Mutating a minibinder against an Aciduliprofundum MJ1316 domain

A methionine on a beta strand, with two phenylalanines nearby, marks the site on this target, the MJ1316 RNA cyclic group end recognition domain-containing protein from Aciduliprofundum. Charged loops border this hydrophobic patch, and the binder is a helical protein of 91 residues. All structures and binding changes here come from a computational model of the interface, and none is measured.

Target: MVRKILNEYKWRQDRDFNLIEVHYIDRLSPRGYAILKGEDIEDMGDRFIFTKNGMIPYHRVIRILYDGKIIYEKTRGYHNKYSKKP

Starting binder: SKERRIRLIEDLVREFIESGGMDERELVRALKRFFARMAEAMNEEEFDEVVMSDRDMQLFVRFILKKREEEGNKRALREFLLRQLRFAFFQ

The predicted pose of the binder on its target:
Amino acid sequence: MVRKILNEYKWRQDRDFNLIEVHYIDRLSPRGYAILKGEDIEDMGDRFIFTKNGMIPYHRVIRILYDGKIIYEKTRGYHNKYSKKP
Amino acid sequence: SKERRIRLIEDLVREFIESGGMDERELVRALKRFFARMAEAMNEEEFDEVVMSDRDMQLFVRFILKKREEEGNKRALREFLLRQLRFAFFQ
Repeated sequence: MVRKILNEYKWRQDRDFNLIEVHYIDRLSPRGYAILKGEDIEDMGDRFIFTKNGMIPYHRVIRILYDGKIIYEKTRGYHNKYSKKP
Repeated sequence: SKERRIRLIEDLVREFIESGGMDERELVRALKRFFARMAEAMNEEEFDEVVMSDRDMQLFVRFILKKREEEGNKRALREFLLRQLRFAFFQ
């Protein structure tokens, strides 16, 4: 799901991948998640996103935004309570 | 089993650091051994979410080789790799 969406936005000529934001769970962040910008993604593997600073497994991703609009939200039961908060 | 996962990660990092001349093929072999042992230390659902394919391993090995070349301090490299692997394989 996440990998498919990111690949679609990476390779479509009518999309600007630099407008992608990936929000992922990171307990060290004050708000419990961190933000990865599309410009910082160097490669996408089958299980992991590879960046300048490390790798992030796709299962940690909770939201993907494109041009400020949510295009993906994780839909697990108790995680749904986070998907609509401004 | 969590303690076993931690030990496997520490052993992998030690192998990467102490064998500073390991080439791409040797690093891939070490990763394959690591994942074979992690399969025994994790339940099937957890393992499936993080098991590296050949593509994941090639990308990770290239990342490791780049970091080893950029980071001259072995202690700092060890700490970075431990944090990264713990982040990837826990939670």

At the start, binder helix 4 lays Leu59 and Phe60 against target Phe50, with Phe60 also reaching target Met55. Binder Asp48, Ser53 and Asp56 engage the target loop bearing Asp46 and Arg47. On helix 5, Phe87 sits against target Tyr24, Ile56, Pro57 and Arg60. Mutations are always in the binder, and each mutant is made from the current lead, initially this sequence.

For V50I+F63I+F87I, the predicted affinity declines from the current lead. Ile87 keeps a backbone hydrogen bond to target Arg60 but loses all the packing of the phenyl ring. Ile63 trades target Asn53 and Gly54 for Phe50, and position 50 remains marginal. Shorter, branched side chains may cover these surfaces less well than rings.

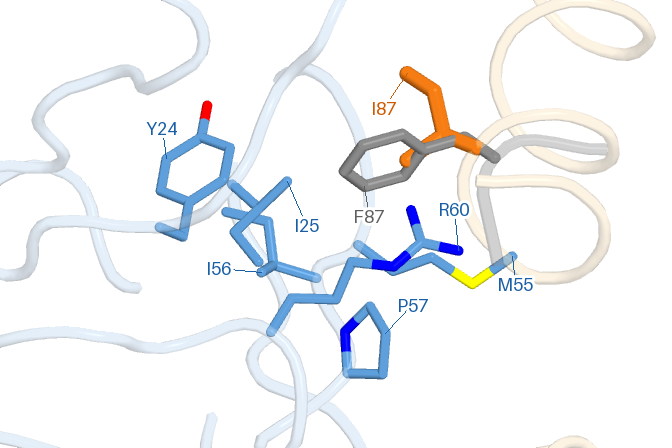
F87I beside target Tyr24, Ile56, Pro57 and Arg60, with the old side chain gray, the new one orange and the target's residues blue. Only one of the repeated predictions is pictured each time, with dashes for its possible hydrogen bonds; some don't hold up in repeat predictions, and the text doesn't count them.

After L85S+Q91Y, the predicted affinity is much lower. Ser85 gives up a glancing contact with target Met55, while Tyr91, at the binder's C-terminus, settles against target Arg27 and Arg60. Binder Asp56 and Ala88 also gain packing, so the contacts do not explain the drop.

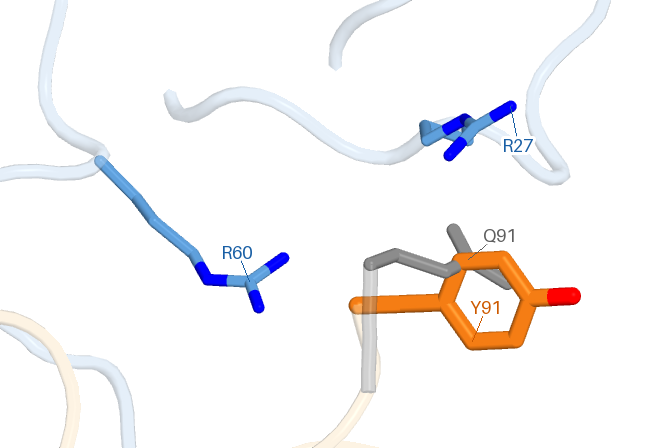
Q91Y near target Arg27 and Arg60, with the old binder laid onto the new pose.

After F87E+Q91W, the binder is expected to lose affinity relative to the current lead. Glu87 forfeits the ring's packing and brings a negative charge close to target Asp26. Trp91 meets target His59 and bonds to Arg27 through its backbone, apparently too little to offset the likely repulsion and lost packing.

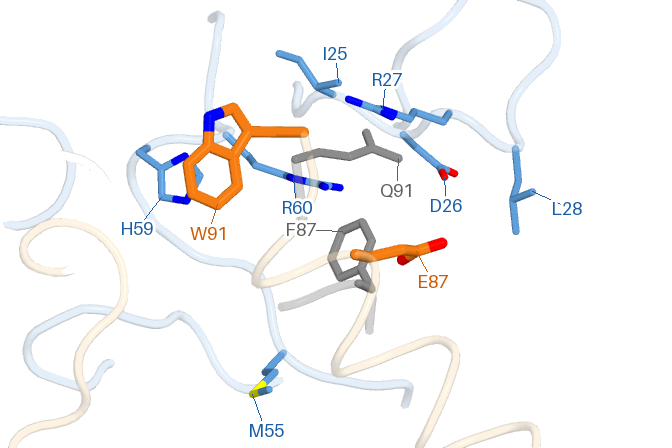
F87E and Q91W among target Asp26, Arg27, His59 and Arg60.

When K66Y+L85F is introduced, modelled binding is weakened. Phe85 rests on target Met55, which leucine only grazes, but Tyr66 finds no steady partner. Lys66 lies just within reach of target Glu42, so removing its positive charge may cost more than the new packing returns.

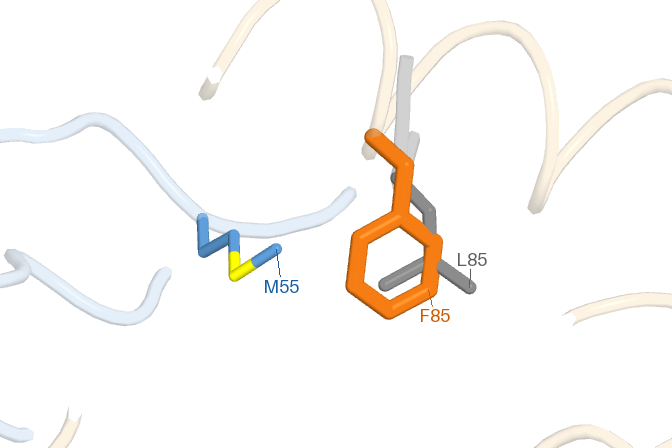
L85F next to target Met55.

Introduced into the binder, K66R+F80L improves the predicted affinity. Arg66 on helix 4 forms a salt bridge with target Glu42, plausibly because its long side chain and broad guanidinium group reach the carboxylate more easily. Leu80 lets go of target Asn53. Elsewhere, binder Lys67 bonds to the backbone of target Lys52, and binder Asp56 meets target Phe48. Both mutations carry forward into the new lead.

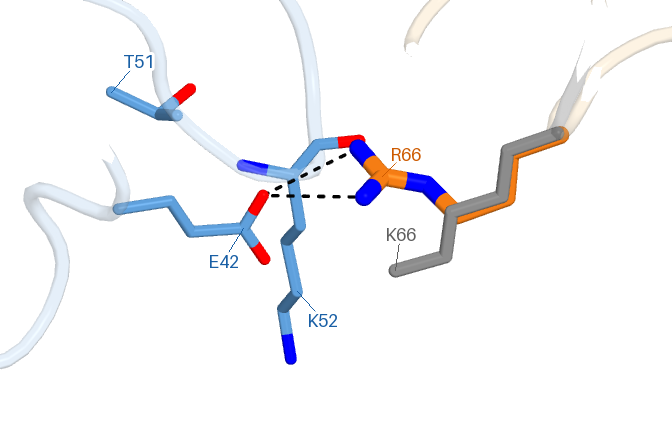
K66R with target Glu42, Thr51 and Lys52.

With E49T+M52I+Q91Y, computed binding deteriorates sharply versus the current lead. Thr49 on helix 3 leaves target His59, and Ile52 only skims target Phe48, where the flexible methionine lies against both Phe48 and Met55. Binder Asp48 loses its salt bridge and hydrogen bond to target Arg47, suggesting that this whole stretch loosens. Tyr91 shifts the terminal backbone bond from target Arg27 to Arg60.

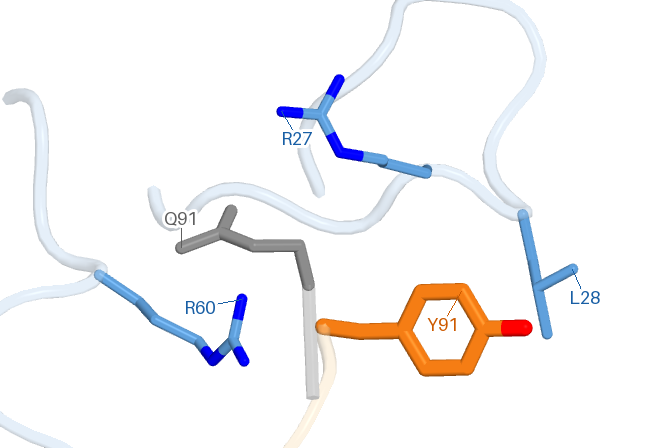
Q91Y beside target Arg27, Leu28 and Arg60.

For V51F+F60S+L85M, the prediction is a decline in affinity. Phe51 gains a backbone hydrogen bond to target Arg47, and Met85 has no lasting contact. Ser60 still touches target Phe50 and Met55. A hydroxyl may suit that greasy surface poorly, but the contacts alone offer no clear cause.

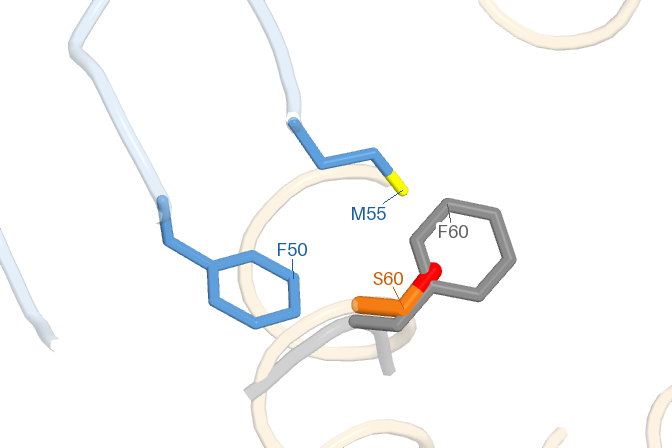
F60S against target Phe50 and Met55.

After E49I+F60D+F87N, the predicted affinity is far lower, and the model cannot place the binder reliably. There are thus no new contacts to interpret. One possible cause is that two aromatic anchors turn polar at once, with a carboxylate replacing the ring that faces target Phe50 and Met55.

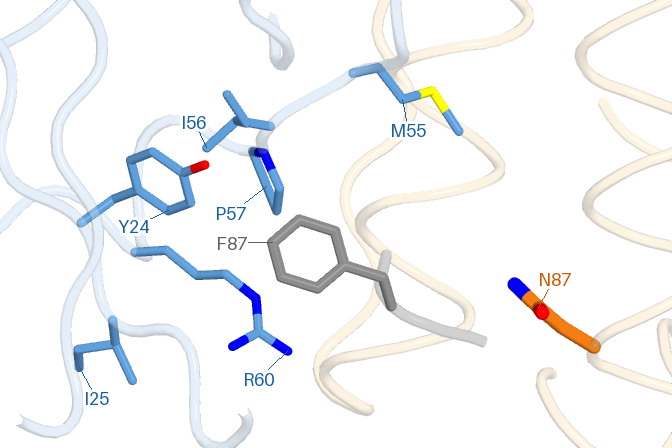
F87N near target Tyr24, Ile56 and Arg60, with the mutant laid onto the earlier design's pose.

After E49T+R55M+F87M, the binder shows a predicted loss in affinity. Thr49 stays with target His59 this time, and Met87 retains target Tyr24 and Ile56, though it no longer leans on the side of Arg60. Met55 of the binder still touches target Gly45 but cannot make arginine's hydrogen bond to the backbone of target Met44. That bond and the positive charge are plausible losses.

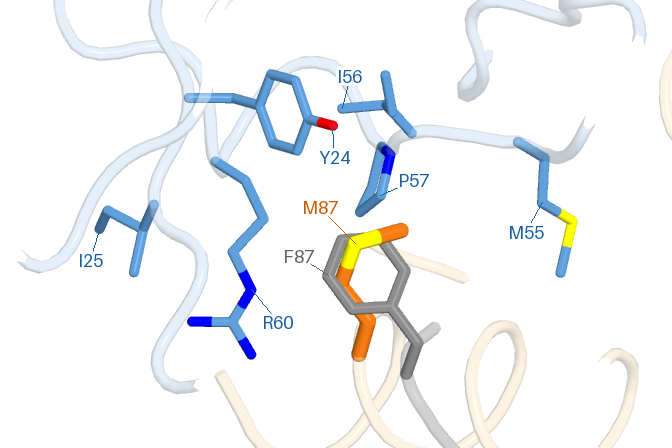
F87M with target Tyr24, Ile56 and Arg60.

When S19A+R55E+F63W is introduced, binding is predicted to weaken. Position 19 stays away from the target. Trp63 keeps the packing on target Asn53 and Gly54 and adds hydrogen bonds to the backbone of Thr51 and Lys52. Glu55 finds a salt bridge with target Arg3, but loses the bond to target Met44 and sits near target Asp46. The charge reversal looks the likelier liability.

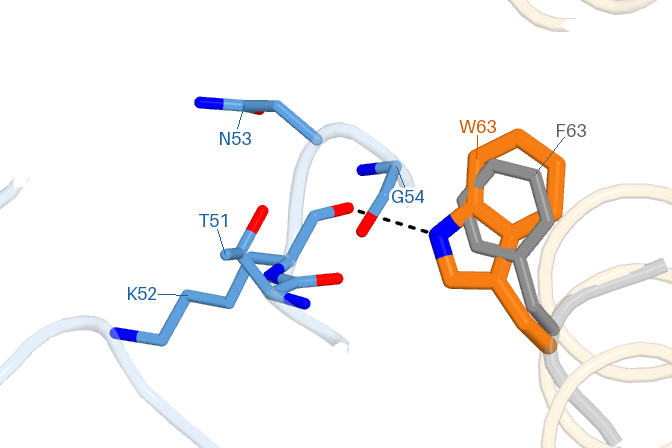
F63W along target Thr51, Lys52, Asn53 and Gly54.

Introduced into the binder, V51A+F63W+A88L gives a better predicted affinity. Leu88 on helix 5 extends alanine's contact with target Phe48 to Met55 and Pro57, and its backbone bonds to target Arg60. Trp63 covers target Gly54 and Met55 and bonds to the backbone of Thr51, which a phenyl ring cannot do. The Ala51 backbone bonds to target Arg47. Binder Arg55 now pairs with target Asp46, although it nears target Arg3, and binder Asp48 loses its salt bridge. Fuller coverage of the hydrophobic patch may explain the gain, and all three mutations enter the lead.

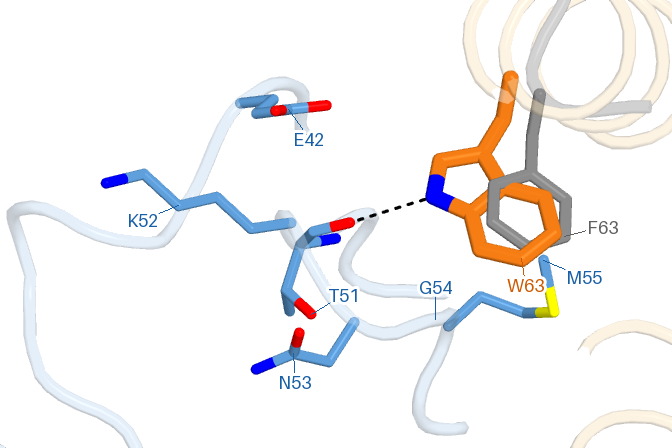
F63W beside target Thr51, Gly54 and Met55.

For R5I+E49K+Q91N, the predicted affinity shows no real departure from the current lead. Position 5 is off the interface. Lys49 holds target His59 as glutamate does, through packing and a backbone bond that need no particular charge. Asn91 swaps a hydrogen bond with target Asp26 for one to the backbone of Ile25, and adds another with Arg27. Binder Trp63 and Leu88 slip off target Met55. The lead is unchanged.

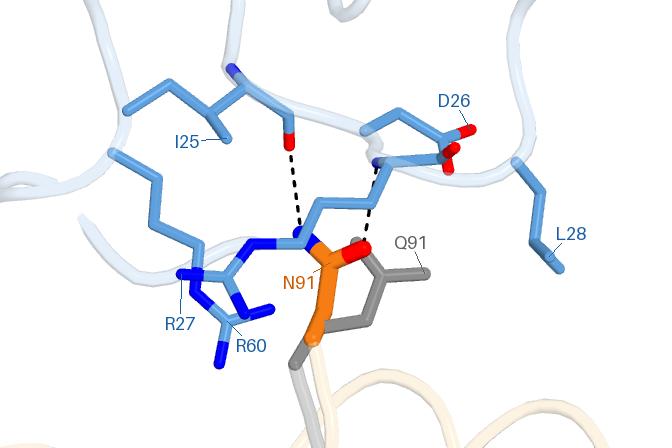
Q91N with target Ile25, Asp26 and Arg27.

After E49K+Q84N+Q91N, the predicted affinity is higher. Asn84, a methylene shorter than glutamine, keeps its contacts with target Gly54 and Met55 and adds a hydrogen bond to the backbone of Asn53. Lys49 stays on target His59, and Asn91 concentrates on target Arg27. Binder Trp63 moves from target Met55 to Phe50, while binder Arg66 and Lys67 gain salt bridges to target Asp43 and Glu42, respectively. Comparison with the previous mutant points to Q84N, though that mutant also carries R5I. All three mutations are kept.

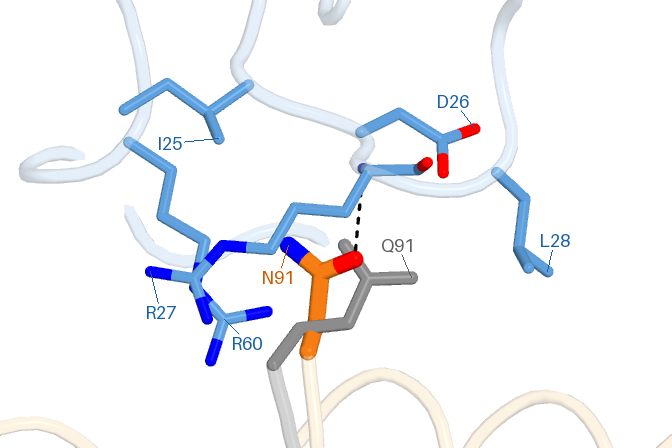
Q91N alongside target Asp26, Arg27 and Leu28.

After M22R+A76K, the binder is expected to stay about level in affinity with the current lead. Neither position holds a steady target contact before or after, which probably explains why the added charges matter little. Binder Asn91 picks up a hydrogen bond to target Asp26, but the mutant is not adopted.

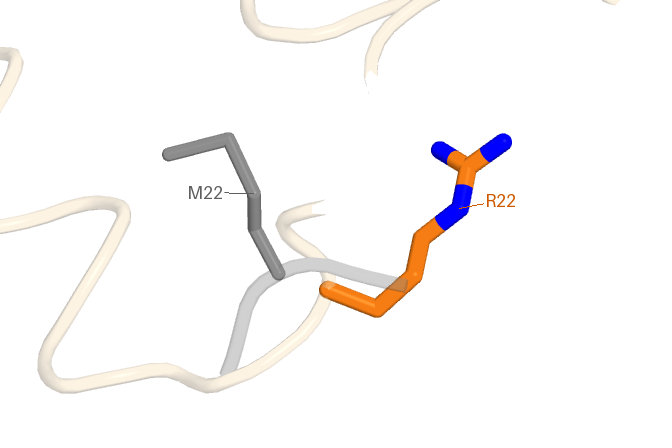
M22R, with no target residue close enough to be drawn.

When D48H+S53T+F87M is introduced, modelled binding is left essentially unchanged. His48 preserves the bond to target Arg47, which comes from the binder's backbone. Thr53 keeps the hydroxyl bond to target Asp46 and also touches Arg47. Met87 trades target Tyr24 and Asp26 for Leu28 while retaining its backbone bond to Arg60, so a ring appears dispensable here in this lead, which stays in place.

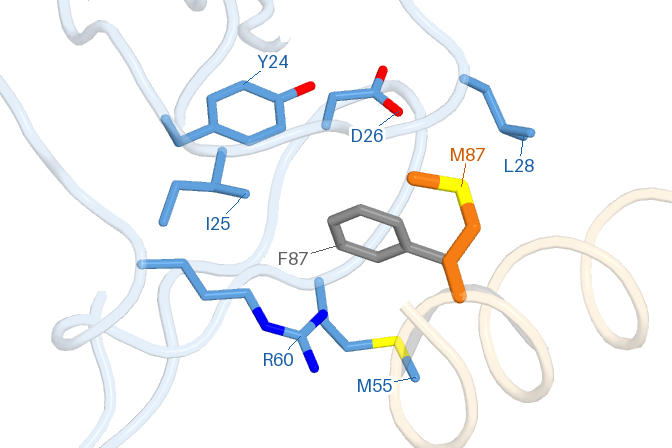
F87M among target Tyr24, Asp26, Leu28 and Arg60.

Introduced into the binder, S53T+F60A roughly conserves the predicted affinity. Thr53 again contacts target Asp46 and Arg47. Ala60 still meets target Phe50 but loses Met55, as does binder Asn84. Binder Trp63 moves onto that methionine and may compensate for the missing ring. Neither mutation is retained.

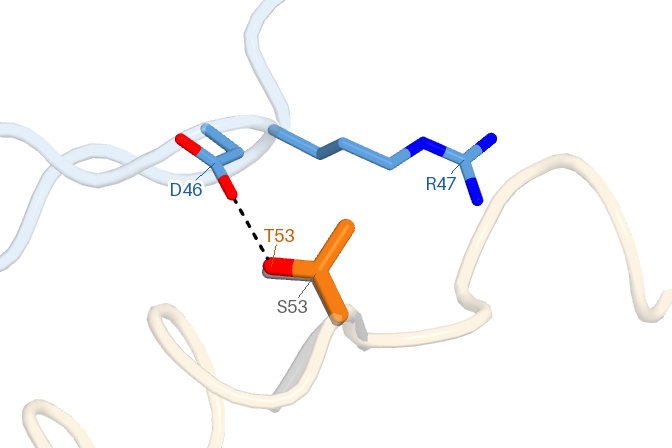
S53T beside target Asp46 and Arg47.

With L59D+F60S+N84T, computed binding deteriorates greatly. The binder shifts, and none of the three new residues keeps a steady contact. Binder Ser53, Arg55 and Asp56 also lose contacts along the target stretch from Met44 to Arg47. Asp59 puts an acid where leucine lies against target Asp43 and Phe50, Ser60 removes more hydrophobic surface, and Thr84 lacks the amide that bonds to the target backbone. Any of these could contribute.

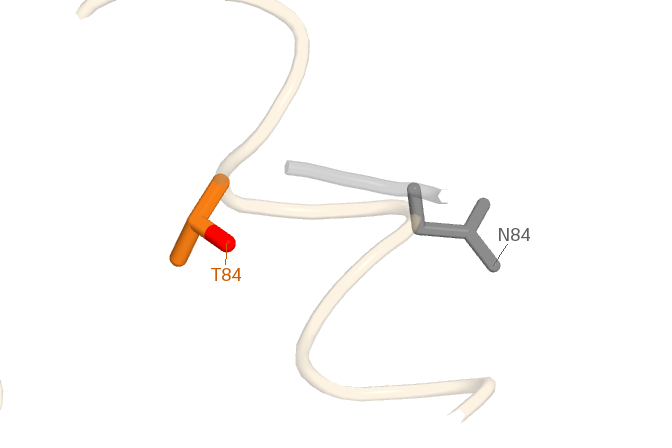
N84T with the old binder laid onto the new pose and no target residue close enough to be drawn.

The best design overall carries E49K+V51A+F63W+K66R+F80L+Q84N+A88L+Q91N. It is predicted to bind far better than the starting binder, and its modelled interface is confident.

Final binder: SKERRIRLIEDLVREFIESGGMDERELVRALKRFFARMAEAMNEEEFDKVAMSDRDMQLFVRWILRKREEEGNKRALRELLLRNLRFLFFN

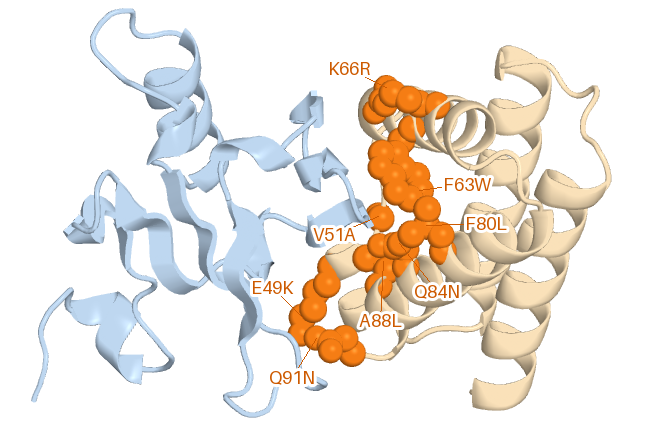
The whole final complex, with the target pale blue, the binder pale orange and the side chains that differ from the start as orange spheres.

The predictions favor hydrophobic cover over target Phe48, Phe50, Met55 and Pro57, supplied by binder Met52, Leu59, Phe60, Trp63 and Leu88. They also favor side chains that hydrogen bond to the target backbone from Thr51 to Met55, as Trp63 and Asn84 do. Positive residues suit the acidic edge, with binder Arg55 facing target Asp46, and binder Arg66 and Lys67 facing target Glu42 and Asp43. A small hydroxyl residue at binder position 53 fits target Asp46, while binder Asp56 holds the backbone of the same loop. Toward target Tyr24, Arg27 and Arg60, the preference is for phenylalanine at binder position 87, or methionine in the final design, and a small amide at 91.

The predictions disfavor mutants with acids at binder positions 55, 59, 60 or 87, serine at 60, aromatic rings at 91, or beta-branched residues at 49, 52, 84 or 87. Since every mutant combines several changes, these are tendencies of the combinations, and each individual substitution remains less certain.